Engineer: The target is Gar1, an H/ACA RNA-protein complex protein from unclassified Theionarchaea.

Target sequence: MREIGEVVSQFNRFLICRSDRKANNYLGETVYSADGKVVGKVVDVFGPVKAPYLKILKKNGEDVKALYLKQKPRGTHHHPNKRYIKVA

Starting minibinder: GYKITIIIDGKKDATVFMKPSDKKATVRVRLENDKNLTVYVLLDRNGDRLEVLVIVEFPDGSHVVSEADVPASEKEIEINVNLEQ

Folding the sequences together gives this model.
């Protein structure tokens, strides 16, 4: 998992997080706590280009200090499975 | 809509008008020493309550946060921000 930001404040059912210059790539992503539990989803990105804030809609009510993304698989293009092969 | 006045250290204020549908606004506040602060105002309505979060960001990237929880019927809201933290 990769740390994407530090929580600045809780705001109703949202977290506000200070992030990095790749923050626009995080929009729509599910974010996790350090122990790998789901925290919520990135619903907005705002602020300065170099270090934007993220608005996170919380799914779970636990307070966390930092938010993480799970690393995605390699960016290679994959077709959906074209056929199913059963191994008995 | 909402008229939100941000009072910084009791001296300088900034006023932003936000529609009921607005979730966020940005305002620039110029200090006496020619530094500019960027102020983000976030609103969220939860039932009959309105939560207001103000983030004051300094040029060096540090920030100060202030929050208020008011009745959603409140149309004129003052948020005091103390920059000494």
């Amino acid at each position: 998992m990769r740390e994407i930001g530090e929580v600045v404040s809780q705001f109703n059912r949202f977290l506000i997080c200070r992030s990095d210059r790749k923050a626009n790539n995080y929009l729509g992503e599910t974010v996790y706590s350090a122990d790998g539990k789901v925290v919520g989803k990135v619903v907005d990105v705002f602020g300065p280009v170099k270090a934007p804030y993220l608005k996170i809609l919380k799914k779970n009510g636990e307070d966390v200090k930092a938010l993480y993304l799970k690393q995605k698989p390699r960016g290679t293009h994959h077709h959906p499975n074209k056929r199913y092969i059963k191994v008995a | 809509g909402y008229k939100i006045t941000i009072i910084i250290d009791g001296k300088k204020d900034a006023t932003v008008f936000m529609k009921p549908s607005d979730k966020k606004a940005t305002v620039r506040v110029r200090l006496e020493n020619d530094k500019n602060l960027t102020v983000y105002v976030l609103l969220d309505r939860n039932g009959d309550r309105l939560e207001v979060l103000v983030i004051v960001e300094f040029p060096d990237g540090s920030h100060v946060v202030s929050e208020a929880d008011v009745p959603a019927s409140e149309k004129e809201i003052e948020i005091n921000v103390n920059l000494e933290q």

Analyst: All structures and effects on binding here are predicted by a model, with nothing measured in an assay.

Engineer: The first variant is L53A. Binder Leu53, on strand 5, packs against the target's Ser9, Phe11 and Ile16. What happens?

Analyst: The modelled interface is about as good as before, so the starting sequence remains the working design. Alanine keeps only Phe11, but new contacts elsewhere, including binder Val65 against target Val8, may compensate.

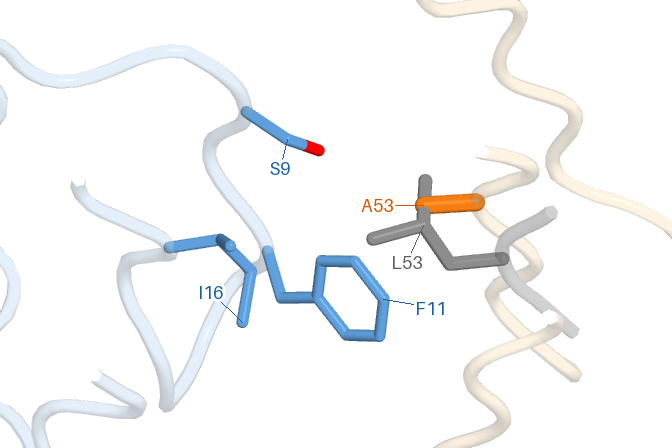
L53A beside target Ser9, Phe11 and Ile16, with the old side chain gray, the new one orange and target residues blue. The close-ups each come from a single predicted structure, whose polar contacts are dashed; some don't hold up in repeat predictions, and the text doesn't count them.

Engineer: What about A68K? Binder Ala68, on strand 6, has no steady contact with the target.

Analyst: It is predicted to improve binding and joins the working design. Lysine makes no steady contact either, so the contacts don't explain the gain.

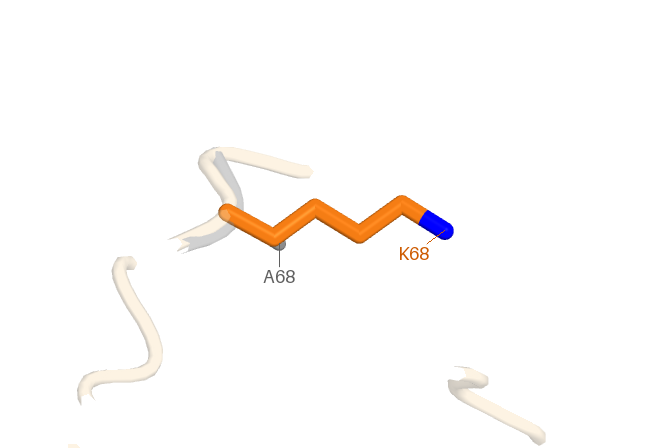
A68K, with no target residue close enough to draw.

Engineer: Take Y40F, D44S and E51M together. Binder Tyr40 lies against target Phe46, Gly47 and Tyr53. Binder Asp44 packs on Phe11, Asn12 and Phe14, hydrogen-bonds to Asn12 and forms a salt bridge with Arg13. Binder Glu51 touches Phe11 and hydrogen-bonds to Asn12's backbone.

Analyst: This variant underperforms in silico and is dropped. Phenylalanine preserves the packing. Serine still bonds to Asn12 but loses Phe14 and the salt bridge, while methionine cannot make the backbone bond. Removing both carboxylates from beside this polar target loop may be the cost.

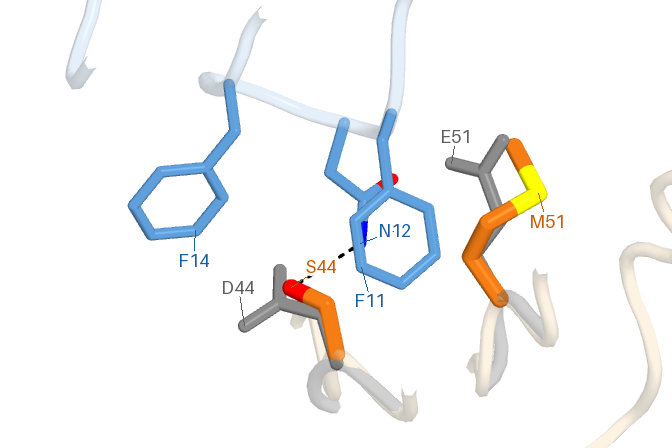
D44S and E51M near target Phe11, Asn12 and Phe14, with the old binder laid onto the new pose.

Engineer: And K23S, K24R and V52M? The binder's loop residue Lys23 has no steady contact, and its Val52 grazes target Phe11. Its Lys24 pairs with the target's Asp44 and rests on Phe46.

Analyst: The modelled interface improves, and all three enter the working design. Ser23 brushes target Lys55, Met52 still only grazes Phe11, and Arg24 keeps lysine's partners. Arginine's broad, flat charged group may suit an aspartate next to an aromatic ring, but no mutation can be credited individually.

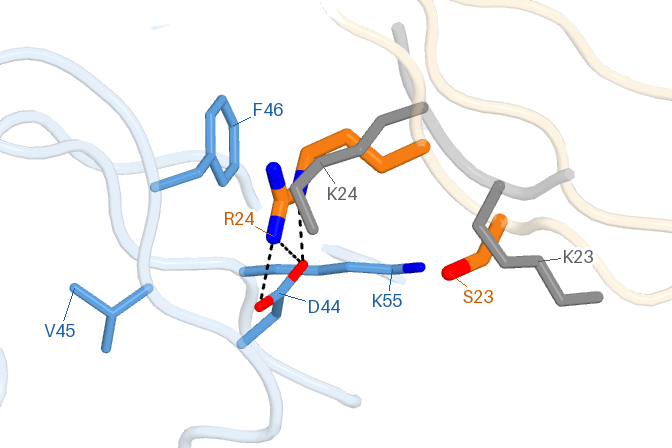
K24R and K23S near target Asp44, Val45, Phe46 and Lys55.

Engineer: Next come L42A, N46D and H63P. Binder Leu42 packs against target Phe11 and Phe46, binder Asn46 skims Asn12, and binder His63 touches Val8.

Analyst: They are predicted to destabilize the complex greatly and are left out. Binder Asp46 gains a salt bridge to target Arg13, but binder Asp44 loses its own. Ala42 reaches neither phenylalanine, and Pro63 contacts target Tyr53. Lost hydrophobic packing and a proline disturbing strand 6 are both plausible causes.

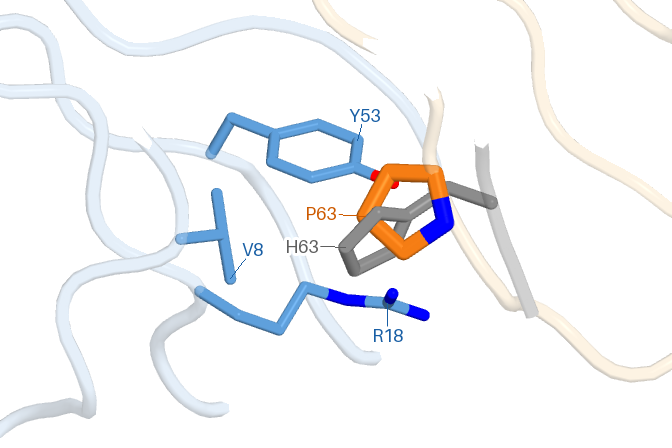
H63P with target Val8, Arg18 and Tyr53.

Engineer: How about S23T, Y40R and L42V? Binder Ser23 brushes target Lys55, Tyr40 covers the target's Phe46, Gly47 and Tyr53, and Leu42 meets its Phe11 and Phe46.

Analyst: This combination outperforms the working design in silico and replaces it. Thr23 still brushes Lys55, Arg40 keeps Phe46 and Gly47, and Val42 retains both phenylalanines. Binder His63 now engages target Arg18 and Tyr53, although binder Glu57 loses its salt bridge to Arg18. Valine favors strands and may preserve the packing while letting neighbors settle, but its contribution isn't isolated.

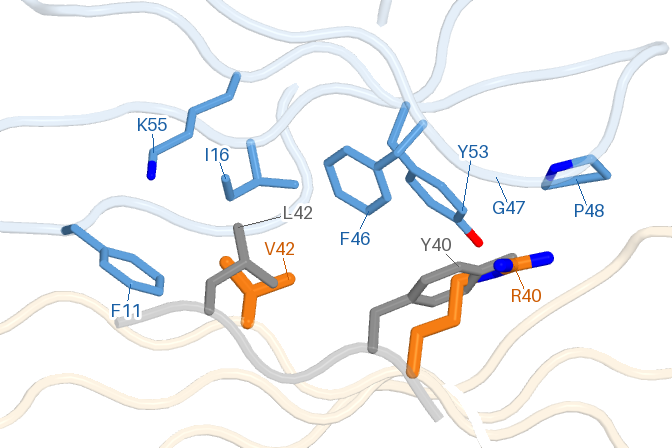
Y40R and L42V among target Phe11, Ile16, Phe46, Gly47 and Tyr53.

Engineer: Consider R40Y, E51R and I55L. Binder Arg40 lies on target Phe46 and Gly47, Glu51 bonds to the backbone of target Asn12, and Ile55 packs on target Tyr53.

Analyst: The modelled interface deteriorates sharply, so none is kept. Tyr40 regains target Tyr53 and Leu55 holds that ring too, but Arg51 loses the backbone bond. That loss, with a positive charge placed near target Arg13, is a likely contributor.

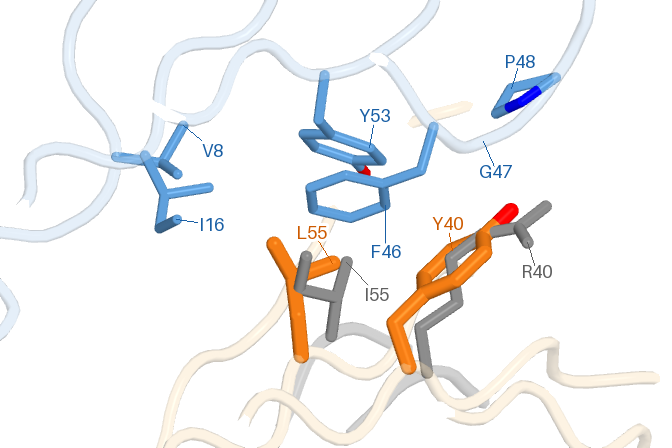
R40Y and I55L near target Phe46, Gly47, Pro48 and Tyr53.

Engineer: What do T23D, R40M and M52N do? Binder Thr23 and Met52 lightly touch target Lys55 and Phe11 respectively, and Arg40 rests on target Phe46 and Gly47.

Analyst: They are predicted to impair binding severely and are discarded. Asp23 sits near the target's Asp44, where like charges probably repel. Met40 packs on target Phe46 and Tyr53, Asn52 remains marginal, and binder His63 loses Arg18 and Tyr53. The damage could be shared.

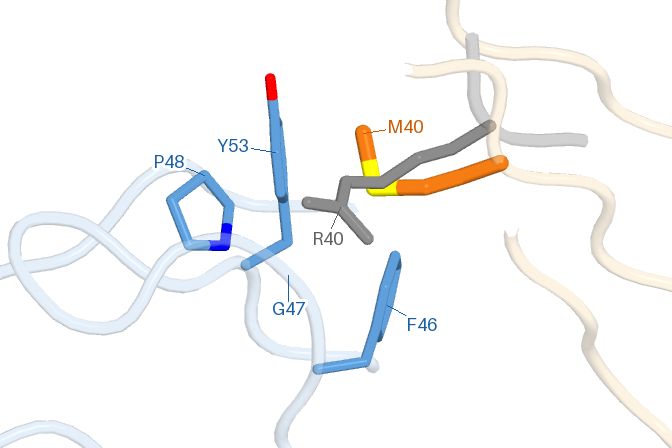
R40M beside target Phe46, Gly47, Pro48 and Tyr53.

Engineer: And N46Y alone? Binder Asn46, on strand 4, packs against target Asn12.

Analyst: Predicted binding is essentially unchanged, and asparagine stays. Tyrosine hydrogen-bonds to Asn12 and also reaches Arg13. This edge seems to have room for a ring without rewarding the added contact.

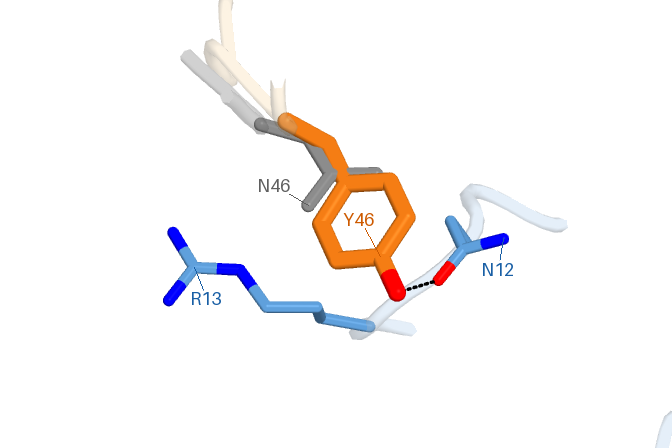
N46Y next to target Asn12 and Arg13.

Engineer: What about E57F? Binder Glu57, on strand 5, packs against target Pro48 and Tyr53 and hydrogen-bonds to that tyrosine.

Analyst: The variant underperforms badly in silico and is set aside. The model cannot place it reliably, so its contacts are unknown. Phenylalanine presumably adds awkward bulk while removing a hydrogen-bond acceptor and a negative charge near target Arg18.

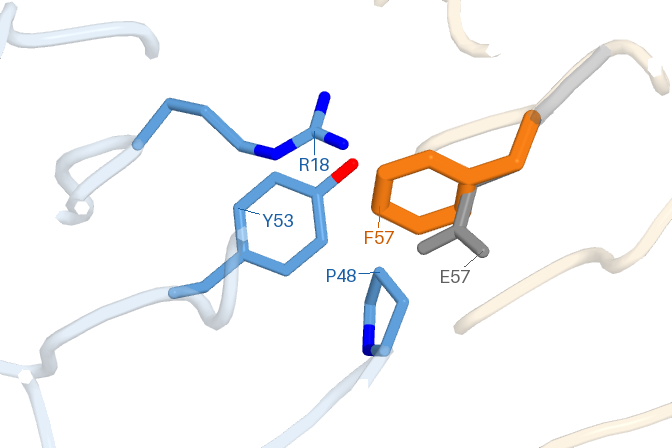
E57F near target Arg18, Pro48 and Tyr53, with the variant laid onto the earlier design's pose.

Engineer: Take R40Y, E51L and E67F. Binder Arg40 contacts target Phe46 and Gly47, while binder Glu51 and Glu67 hydrogen-bond to Asn12's backbone and to Ser9 respectively.

Analyst: The modelled interface deteriorates greatly, and the working design stands. Tyr40 adds target Tyr53, and Leu51 and Phe67 both pack on Phe11, but their hydrogen bonds are gone. The binder shifts, and its Val42 loses target Phe46. Hydrophobic contact seems a poor substitute for polar bonds that may hold the alignment.

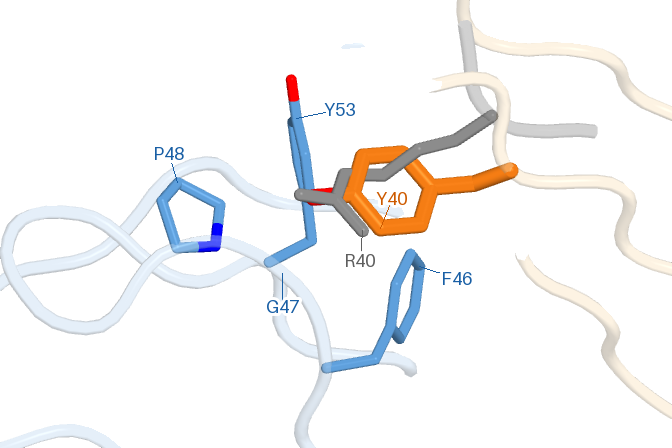
R40Y against target Phe46, Gly47, Pro48 and Tyr53.

Engineer: How do T23S, V42A and V65T fare? Binder Val42 packs on target Phe11 and Phe46, while Thr23 and Val65 only graze target Lys55 and Val8.

Analyst: They are predicted to destabilize the complex severely, leaving no trustworthy binding arrangement, and are rejected. Ser23 appeared in an earlier working design, so suspicion falls more on an alanine too short for the phenylalanines, or on the polar Thr65.

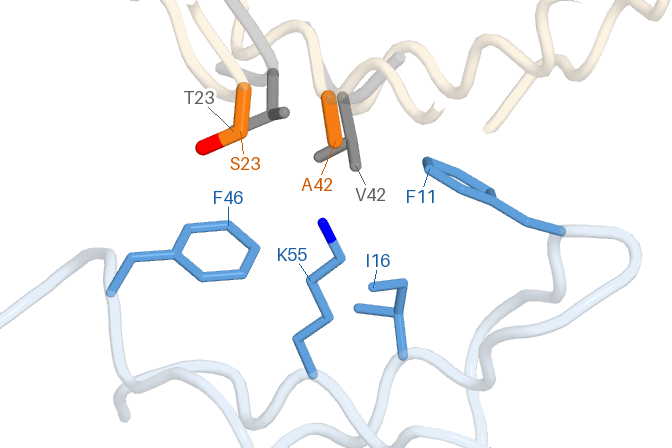
V42A and T23S near target Phe11, Ile16, Phe46 and Lys55.

Engineer: And N46E, E51N and I55Y? Binder Asn46 touches target Asn12, Glu51 bonds to that residue's backbone, and Ile55 meets target Tyr53.

Analyst: This variant falls far behind in silico and isn't kept. Its placement is uncertain. Asn51 may be too short for the backbone bond and Tyr55 may crowd the target's tyrosine, but neither can be separated from Glu46.

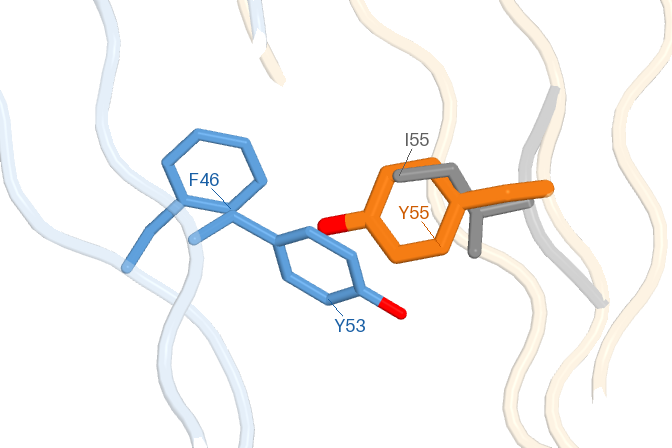
I55Y near target Phe46 and Tyr53, with the variant laid onto the earlier design's pose.

Engineer: What about R40Y, L53A and H63P? Binder Arg40 lies on target Phe46 and Gly47, and Leu53 on Ser9, Phe11 and Ile16. Binder His63 both packs against and hydrogen-bonds to target Arg18 and Tyr53.

Analyst: The set is predicted to impair binding and is dropped. Tyr40 adds target Tyr53, Ala53 keeps only Phe11, and Pro63 touches Tyr53 without histidine's bonds. Since L53A alone was tolerated in the starting design, proline or the loss of Arg40 seems the likelier cause.

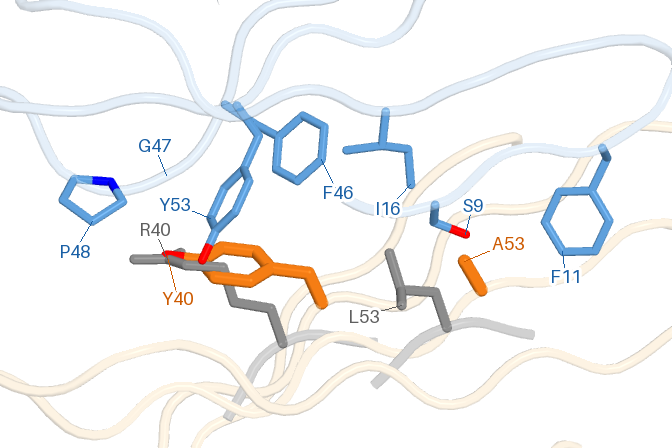
R40Y and L53A with target Ser9, Phe11, Ile16, Phe46 and Tyr53.

Engineer: Now E51A by itself. Binder Glu51 packs on target Phe11 and Asn12 and bonds to Asn12's backbone.

Analyst: The modelled interface deteriorates steeply, so glutamate stays. Alanine touches both residues but makes no hydrogen bond, and binder His63 also loses its bond to target Tyr53. This suggests the carboxylate anchors the binder, consistent with the setbacks in every other variant that replaces it.

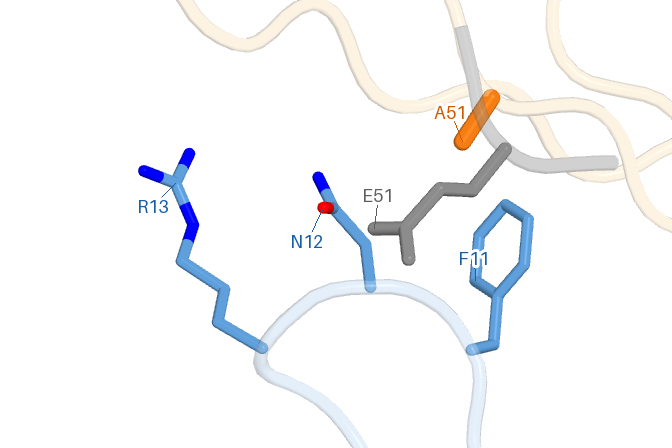
E51A beside target Phe11, Asn12 and Arg13.

Engineer: And H63L? Binder His63, on strand 6, has packing and hydrogen bonds with target Arg18 and Tyr53.

Analyst: Leucine is predicted to impair binding greatly and isn't adopted. It packs against both residues but bonds to neither. As the proline variants also suggest, this spot seems to need polar atoms as well as bulk.

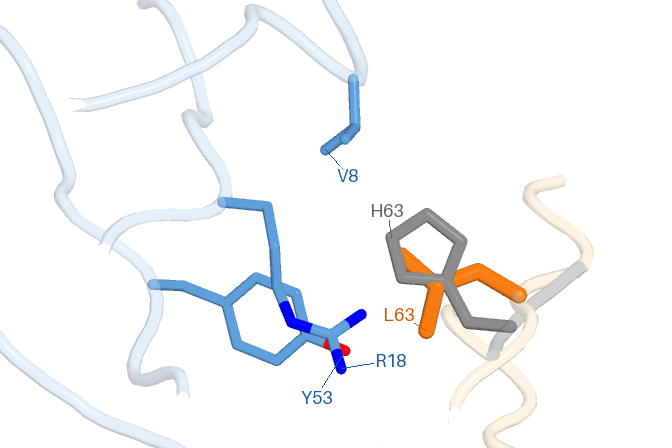
H63L with target Val8, Arg18 and Tyr53.

Engineer: What does V65Y do? Binder Val65, on the same strand, just grazes target Val8.

Analyst: It is predicted to destabilize the complex heavily and is discarded. No reliable arrangement emerges, so crowding by the ring is only an inference. A light contact need not mean spare room.

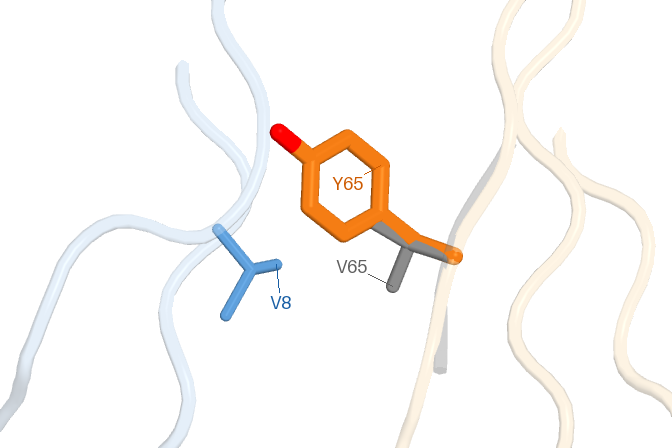
V65Y near target Val8, with the variant laid onto the earlier design's pose.

Engineer: Which design comes out best overall?

Analyst: The working design carrying K23T, K24R, Y40R, L42V, V52M and A68K. It far outperforms the start in silico, with a confidently modelled interface.

Final sequence: GYKITIIIDGKKDATVFMKPSDTRATVRVRLENDKNLTVRVVLDRNGDRLEMLVIVEFPDGSHVVSEKDVPASEKEIEINVNLEQ

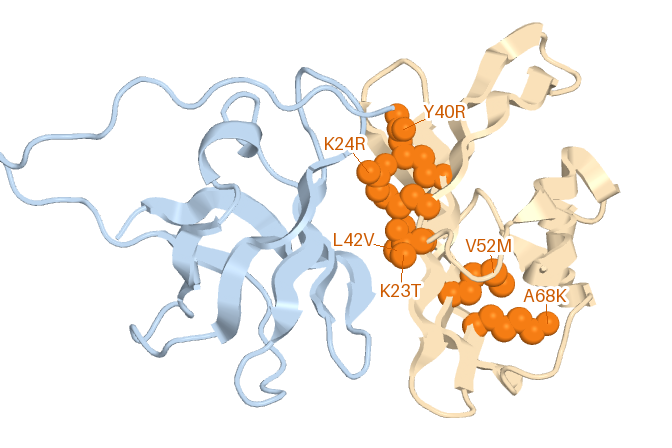
The final complex, with the target pale blue, the binder pale orange and side chains that differ from the start as orange spheres.

Engineer: What does this target want from a binder?

Analyst: The predictions favor a sheet with a hydrophobic center and well-placed polar groups around it. The clearest preferences are binder Glu51 for the backbone of target Asn12, Glu57 for target Tyr53, and His63 for target Arg18 and Tyr53. Nonpolar replacements at each fare far worse.

With less certainty, because these changed in groups, they favor a branched hydrophobic residue at binder position 42 against target Phe11 and Phe46, and Ile55 against target Tyr53. The same goes for binder Arg24 facing target Asp44, Arg40 over target Phe46, Asp44 facing target Arg13, and Glu67 bonding to target Ser9.

Binder position 46 tolerates tyrosine, and position 53 tolerates alanine in the starting design. The predictions argue against a large ring at 65 and, more tentatively, against alanine at 42, proline at 63, or a negative charge at 23 beside the target's Asp44.